The target is a TNT domain-containing protein from Listeria fleischmannii, possibly a single domain of it: MQKGIMEPNNGVIIGTEKIIALQRGETFGRIGSNYGKFVAPRGTNSDKLSLASGTDTSIYKEYVVVREIPKVEVADVAPWFDKPGGGKQMLLPQSIDDLLQAGYIREIKK

The starting design is a 64-residue minibinder: MKRFTKDVVEYKGKKYAFIFDNNSDAGQVFDLKTGELLKNIQMYKPYDSLLSFYYEVLKELFDN

Folding the sequences together gives this model.
């Protein structure tokens, strides 16, 4: 049996991938550390992101774009971990911490 | 960058399977032979590599 080529869906629904630029004023959030690059539109229900079992959802923060961020990879999330998916996944070109330090985004504090 | 990272790690003569979700910095570790889920894991701080984090997980599980 040949080891098959796994469809490279990377947790996303194939055919939904595109590259965009995030514009000033757009918002997003992340469940996870500031050292990650994956984010979702602000207010996305975590079940729509098919996050790994046991994810600590209390480590959630939100951000606003203050300088255009190019080359953001976006796609719709596939079902996994017994979650329905269907949310929007966005992959930033640099970590949140890097983008904060470079002045591209600002944390939204409530 | 891949959303999910899968690795096999040898520790003290046994092999363990890790899956890591880069979307939330969370994952799971399994006994490779039995497929038993050993622990749900969460990364709370930066590491030099995922491998460094995995060794800390295995040390916590088996060195206590």
């Amino acid at each position: 049996m040949q080891k098959g080529i796994m469809e490279p869906n990377n947790g996303v629904i194939i055919g939904t991938e595109k590259i965009i630029a995030l514009q000033r004023g757009e918002t997003f959030g992340r469940i996870g550390s500031n050292y990650g690059k994956f984010v979702a539109p602000r207010g996305t229900n975590s079940d729509k992101l098919s996050l790994a079992s046991g994810t600590d959802t209390s480590i959630y923060k939100e951000y606003v774009v203050v300088r255009e961020i190019p080359k953001v990879e976006v796609a719709d999330v596939a079902p996994w971990f017994d979650k329905p998916g269907g949310g929007k996944q966005m992959l930033l070109p640099q970590s949140i911490d890097d983008l904060l330090q470079a002045g591209y985004i600002r944390e939204i504090k409530k | 960058m891949k959303r999910f990272t899968k690795d096999v790690v040898e520790y003290k003569g046994k092999k363990y399977a890790f899956i890591f979700d880069n979307n939330s910095d969370a994952g799971q570790v399994f006994d490779l032979k039995t497929g038993e889920l050993l622990k749900n894991i969460q990364m709370y701080k930066p590491y030099d590599s995922l491998l460094s984090f995995y060794y800390e997980v295995l040390k916590e599980l088996f060195d206590n």

The site is built largely from target loops. Phe38, Val39, Leu49 and Leu51 offer a hydrophobic patch, with polar Arg30, Ser33 and Gln89 nearby. Trp80 and Phe81 form an aromatic surface, and the stretch from Ser50 to Asp56 supplies hydrogen-bonding groups. Every structure and outcome here is a prediction, and none rests on a binding measurement. Each candidate is built on and compared with the incumbent, the best design so far.

## Candidate 1: Y44E

Y44E, in a binder loop, gives a poorer predicted binder. Tyr44 hydrogen-bonds to target Asp56 and rests against Ile59, whereas the glutamate variant cannot be placed reliably. Removing the ring and bringing a negative charge toward Asp56 may both hurt.

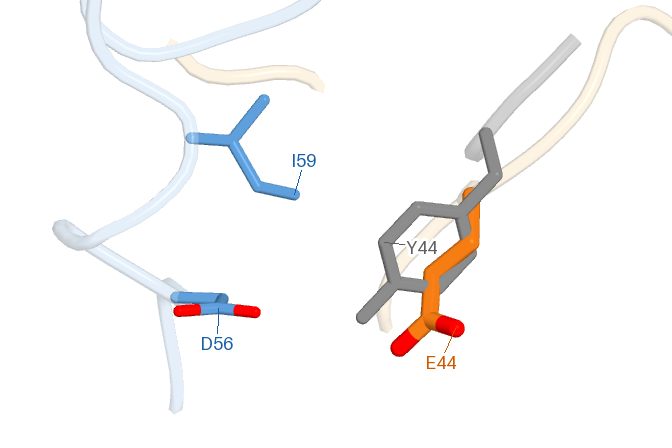
Y44E beside target Asp56 and Ile59, with the old side chain gray, the new one orange and target residues blue. Only one of the repeated predictions is pictured each time, with dashes for its possible hydrogen bonds; the discussion ignores those that don't recur across predictions.

## Candidate 2: N40H

On the binder's fourth strand, N40H is predicted to be tolerated. Asn40 lies against target Ser53 and Gly54; histidine keeps only Gly54, while binder Ile19 and Phe30 pick up target Ile5. The exchange brings no net gain, so the starting design stays.

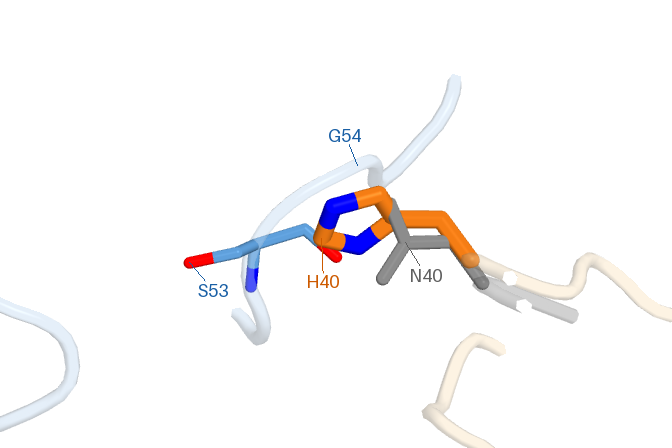
N40H with target Ser53 and Gly54.

## Candidate 3: S24M

The loop substitution S24M underperforms in silico. Ser24 sits against target Leu51 and Thr55 and hydrogen-bonds to the latter. With methionine, no convincing complex emerges, perhaps because a long side chain lacking a hydroxyl suits this spot poorly.

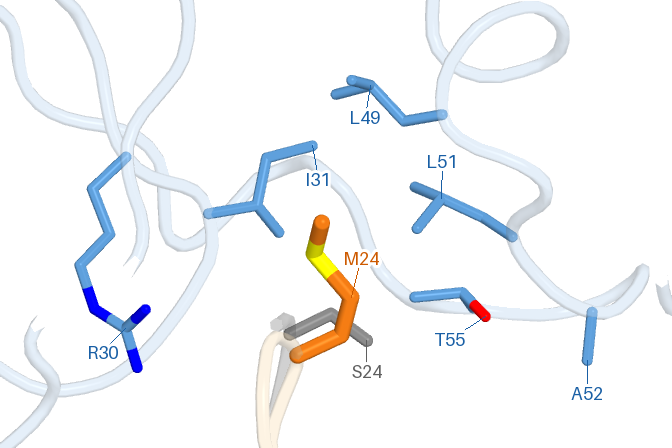
S24M among target Arg30, Ile31, Leu51 and Thr55.

## Candidate 4: N23K

With N23K in the same loop, the design is less likely to bind, by the model. Asn23 contacts target Phe38 and Leu51, hydrogen-bonds to Gln89, and bonds through its backbone to Arg30. The lysine variant's placement is uncertain. A positive charge is plausibly unwelcome between hydrophobic groups and near an arginine.

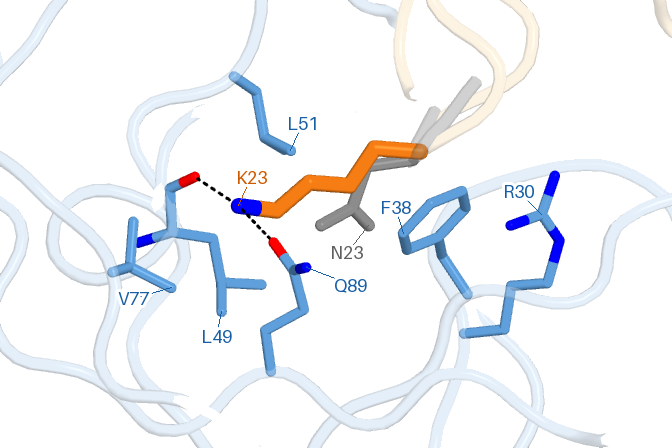
N23K with target Arg30, Phe38, Leu51 and Gln89.

## Candidate 5: F4D

F4D, on the first strand, is predicted to be damaging. Phe4 leans on target Trp80 and Phe81, and with aspartate the model finds no dependable binding arrangement. A short carboxylate probably cannot replace the aromatic packing, and stripping water from it is costly.

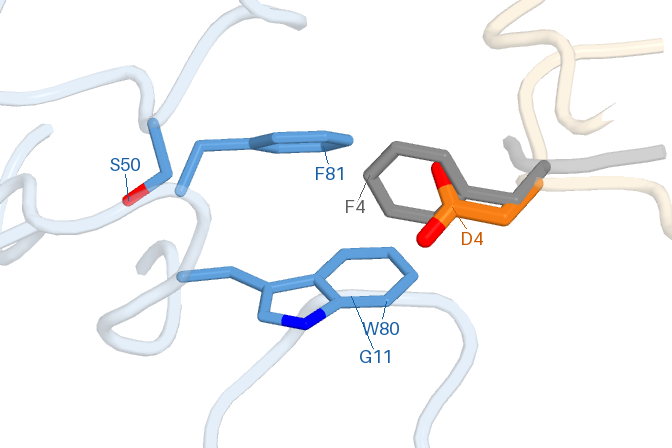
F4D, laid onto the earlier design's pose, near target Gly11, Ser50, Trp80 and Phe81.

## Candidate 6: N23Q

N23Q leaves predicted binding about the same and is not kept. The longer amide preserves the backbone bond to target Arg30 and the contacts with Phe38 and Leu51, but drops the bond to Gln89, which thus seems dispensable. Next door, binder Ser24 trades packing against target Leu51 and Thr55 for Ile31.

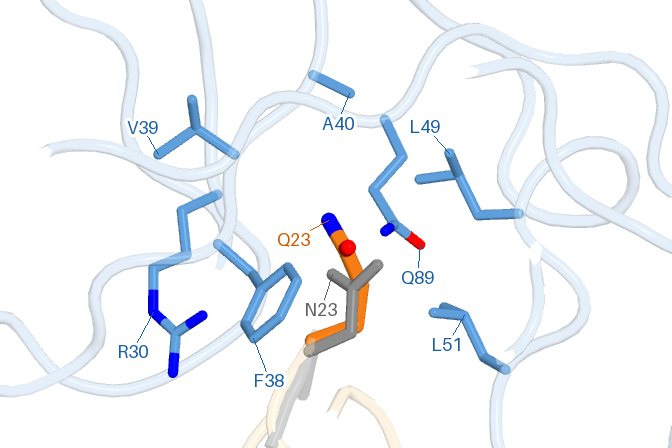
N23Q surrounded by target Arg30, Phe38, Leu51 and Gln89.

## Candidate 7: K2I

K2I, in the binder's N-terminal loop, is predicted to bind more weakly. Lys2 only grazes target Asn10 and Phe38, yet the isoleucine variant has no trustworthy docked position. Such slight contacts do not explain the result.

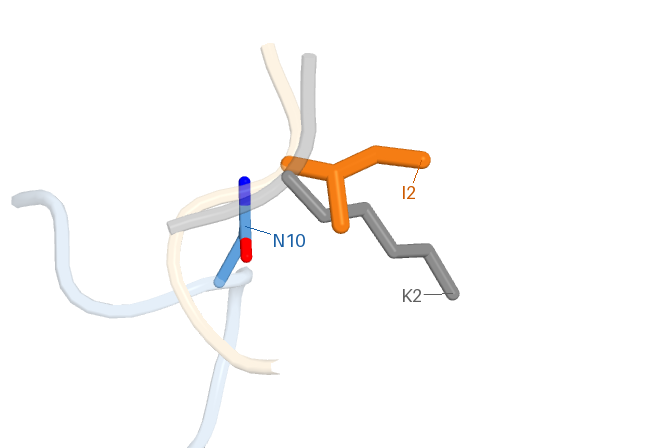
K2I next to target Asn10.

## Candidate 8: K2R

K2R performs on a par with the incumbent in silico. Arginine retains the positive charge and, where lysine hardly meets the target, forms a salt bridge with its Glu7. Water competes well for exposed charges, which may be why the bridge adds nothing evident. Lys2 stays.

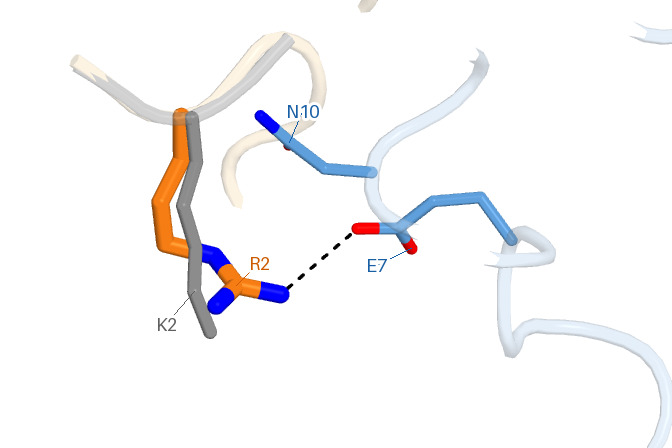
K2R with target Glu7 and Asn10.

## Candidate 9: F4Y

F4Y is predicted to bind more tightly and becomes the incumbent. Tyrosine keeps the ring against target Trp80 and Phe81 and adds a hydrogen bond to the backbone of Ser50, although binder Asn23 loses its bond to target Gln89. The likely benefit is a hydroxyl that finds a partner without sacrificing aromatic packing.

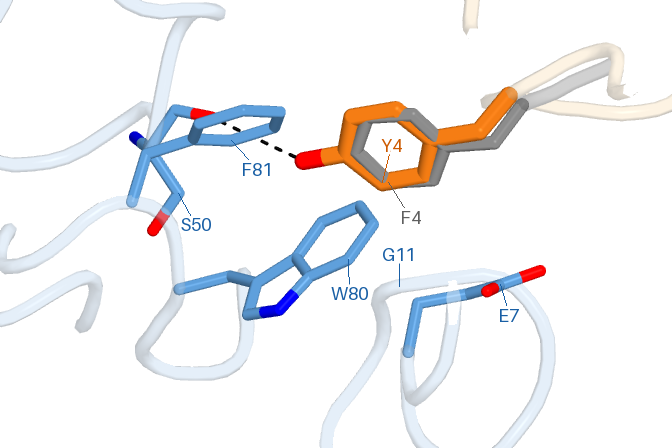
F4Y among target Gly11, Ser50, Trp80 and Phe81.

## Candidate 10: T34F

The loop substitution T34F is predicted to be neutral and is set aside. Neither threonine nor phenylalanine makes lasting contact with the target, so the added hydrophobic surface appears to go unused. Elsewhere, binder Tyr4 gains a contact with target Gly11.

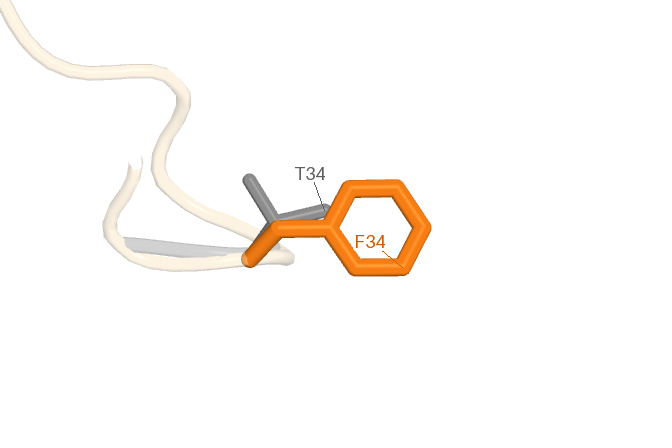
T34F, with no target residue close enough to draw.

## Candidate 11: N23F

N23F is a far better predicted binder and joins F4Y in the incumbent. Phenylalanine keeps asparagine's backbone bond to target Arg30 and its contacts with Phe38 and Leu51, and now reaches Val39 and Leu49. Binder Tyr4 also meets target Gly11. Fuller coverage of the hydrophobic patch apparently outweighs the losses: binder Asn22's backbone bond to target Arg30, and binder Ser24's contact with target Leu51.

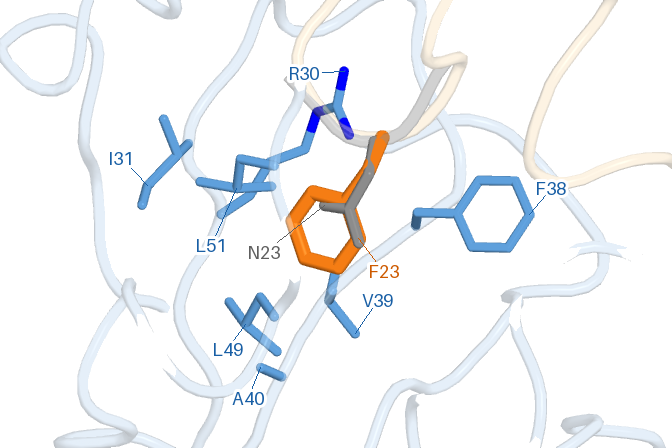
N23F with target Arg30, Phe38, Val39, Leu49 and Leu51.

## Candidate 12: S24N

S24N is predicted to be severely damaging. Asparagine maintains serine's hydrogen bond and packing with target Thr55, and adds Ile31 and Leu51. Farther away, however, binder Arg3 and Tyr4 both lose their bonds to the target's Ser50 backbone, and Arg3 stops packing against Asn10. The larger residue may shift the binder, so local gains can mislead.

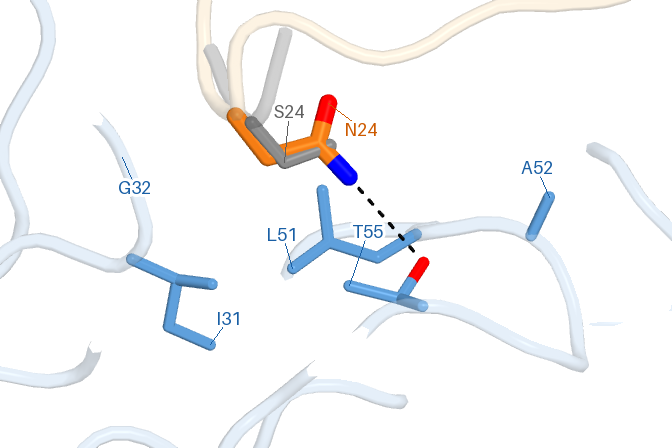
S24N beside target Ile31, Leu51 and Thr55.

## Candidate 13: A17R

By the model, A17R on the second strand makes binding neither more nor less likely. Alanine has no persistent target contact, and arginine finds none despite its reach. The incumbent is unchanged.

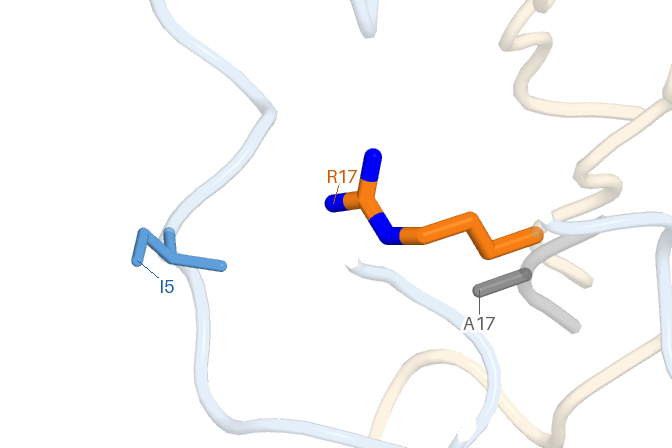
A17R near target Ile5.

## Candidate 14: R3V

R3V, in the N-terminal loop, underperforms by a wide margin in silico. Arg3 hydrogen-bonds to target Gln89 and the backbones of Leu49 and Ser50, lies against Asn10 and Phe38, and bonds to Asn10 through its own backbone. The valine variant yields no credible complex. Its short, nonpolar side chain presumably cannot sustain this network.

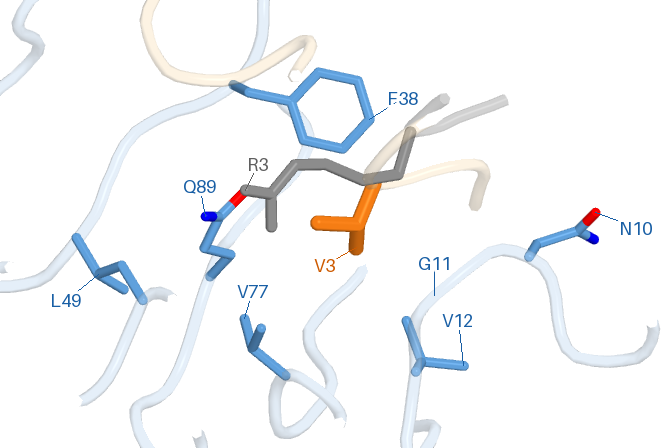
R3V with target Asn10, Phe38, Leu49 and Gln89.

## Candidate 15: D25E

On the third strand, D25E is predicted to be advantageous and is carried forward. Like aspartate, glutamate forms a salt bridge with target Arg30 and hydrogen-bonds to the side chain and backbone of Ser33. It also packs against Ser33. The extra methylene may let the carboxylate reach the same partners more comfortably.

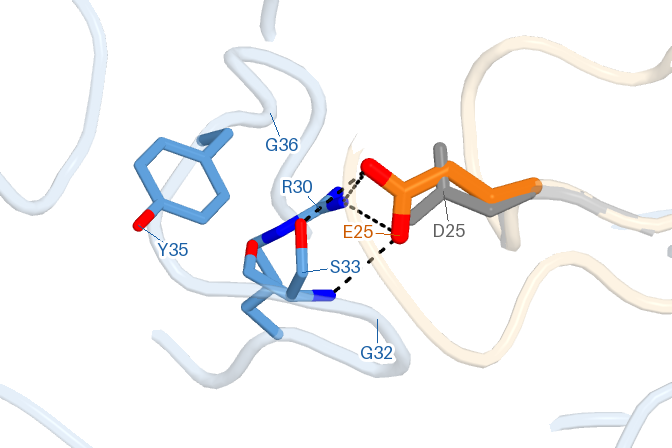
D25E beside target Arg30, Ser33 and Tyr35.

## Candidate 16: E25R

Reversing the charge with E25R makes a poorer predicted binder. Arginine still hydrogen-bonds to target Ser33 and touches Tyr35, while binder Lys2 gains target Asn10. But the Arg30 salt bridge and the bond to the Ser33 backbone disappear, and repulsion from Arg30 probably adds to the cost.

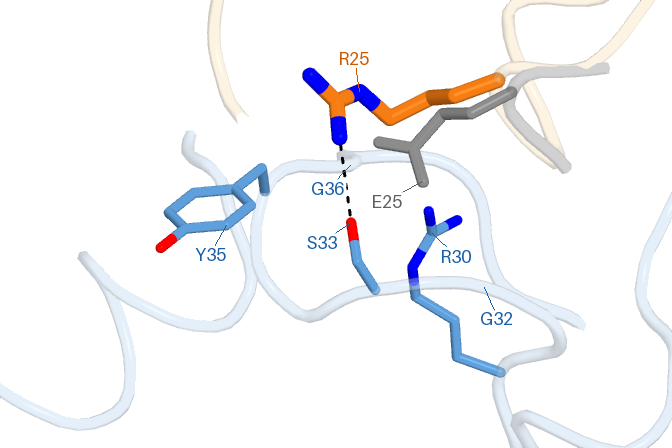
E25R with target Arg30, Ser33 and Tyr35.

## Candidate 17: K2E

K2E is predicted to be tolerated, without displacing the incumbent. Glutamate settles against target Asn10, which lysine merely brushes. Since lysine, arginine and glutamate fare alike, the sign of the charge seems unimportant here.

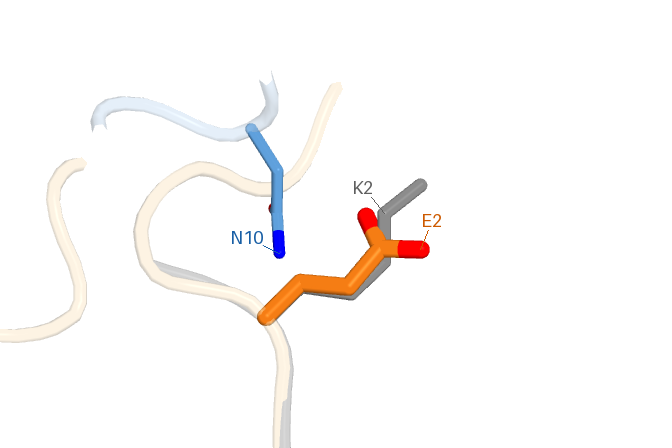
K2E alongside target Asn10.

## Candidate 18: E25N

The E25N variant is predicted to bind more weakly. Asparagine hydrogen-bonds to target Arg30 and Ser33 but lacks glutamate's salt bridge and its bond to the Ser33 backbone. Binder Ile19 and Gln28 also lose target Trp80 and Phe81, respectively, while binder Lys2 and Ala26 gain target Asn10 and Gly54. A neutral amide seems an incomplete replacement for the acid.

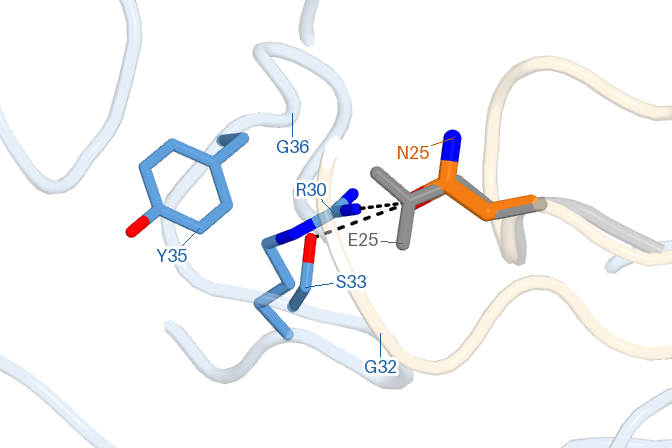
E25N near target Arg30, Ser33 and Tyr35.

## Candidate 19: R3K

R3K leaves the design less likely to bind, by the model. Lysine keeps the bond to the target's Leu49 backbone and touches Val77, but gives up arginine's bonds to Asn10, Ser50 and Gln89 and its Phe38 contact. New packing of binder Phe23 on target Gln89 and binder Ser24 on target Leu51 does not compensate. Arginine's broad, hydrogen-donating guanidinium group appears to matter beyond its charge.

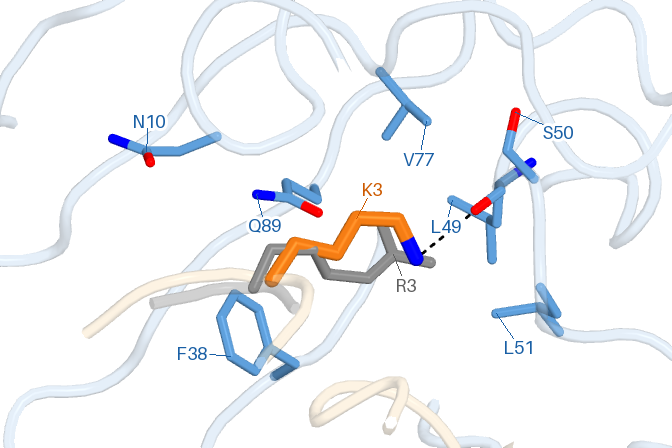
R3K among target Phe38, Leu49, Ser50, Val77 and Gln89.

## The final design

The best design is F4Y+N23F+D25E, a far better predicted binder than the start, with a confidently modelled interface: MKRYTKDVVEYKGKKYAFIFDNFSEAGQVFDLKTGELLKNIQMYKPYDSLLSFYYEVLKELFDN

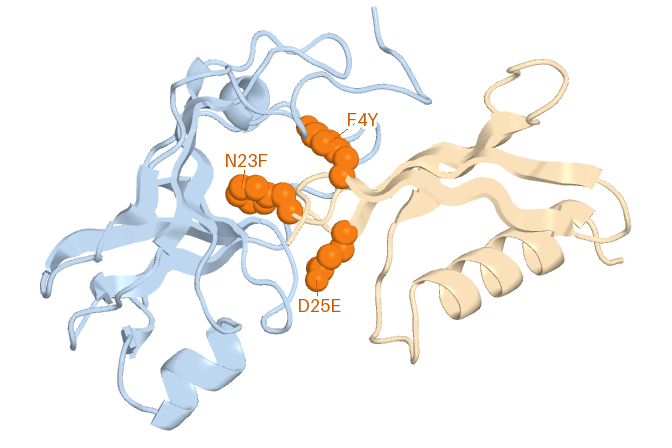
The whole final complex, with the target pale blue, the binder pale orange and the side chains of F4Y+N23F+D25E as orange spheres.

## What this target wants

The predictions favor an interface carried by binder positions 3, 4, 23 and 25. Position 3 calls for arginine, bonding to target Gln89 and the Leu49 and Ser50 backbones. Position 4 suits an aromatic ring against target Trp80 and Phe81, preferably tyrosine, which also reaches Ser50. At 23, phenylalanine on the hydrophobic patch gives the largest predicted gain. At 25, an acid pairs with target Arg30 and Ser33, and glutamate does better than aspartate.

In supporting roles, the model prefers the small Ser24 against target Thr55, and tyrosine over glutamate at 44, near target Asp56 and Ile59. The substitutions tried at binder positions 17, 34 and 40 make little difference, and position 2 accepts either charge, though not isoleucine.

The predictions argue against replacing Arg3, even with lysine, and against aspartate at 4, lysine at 23, larger residues at 24 and loss of the negative charge at 25. They favor substitutions that keep a residue's main interactions and extend them, while leaving the other anchors in place.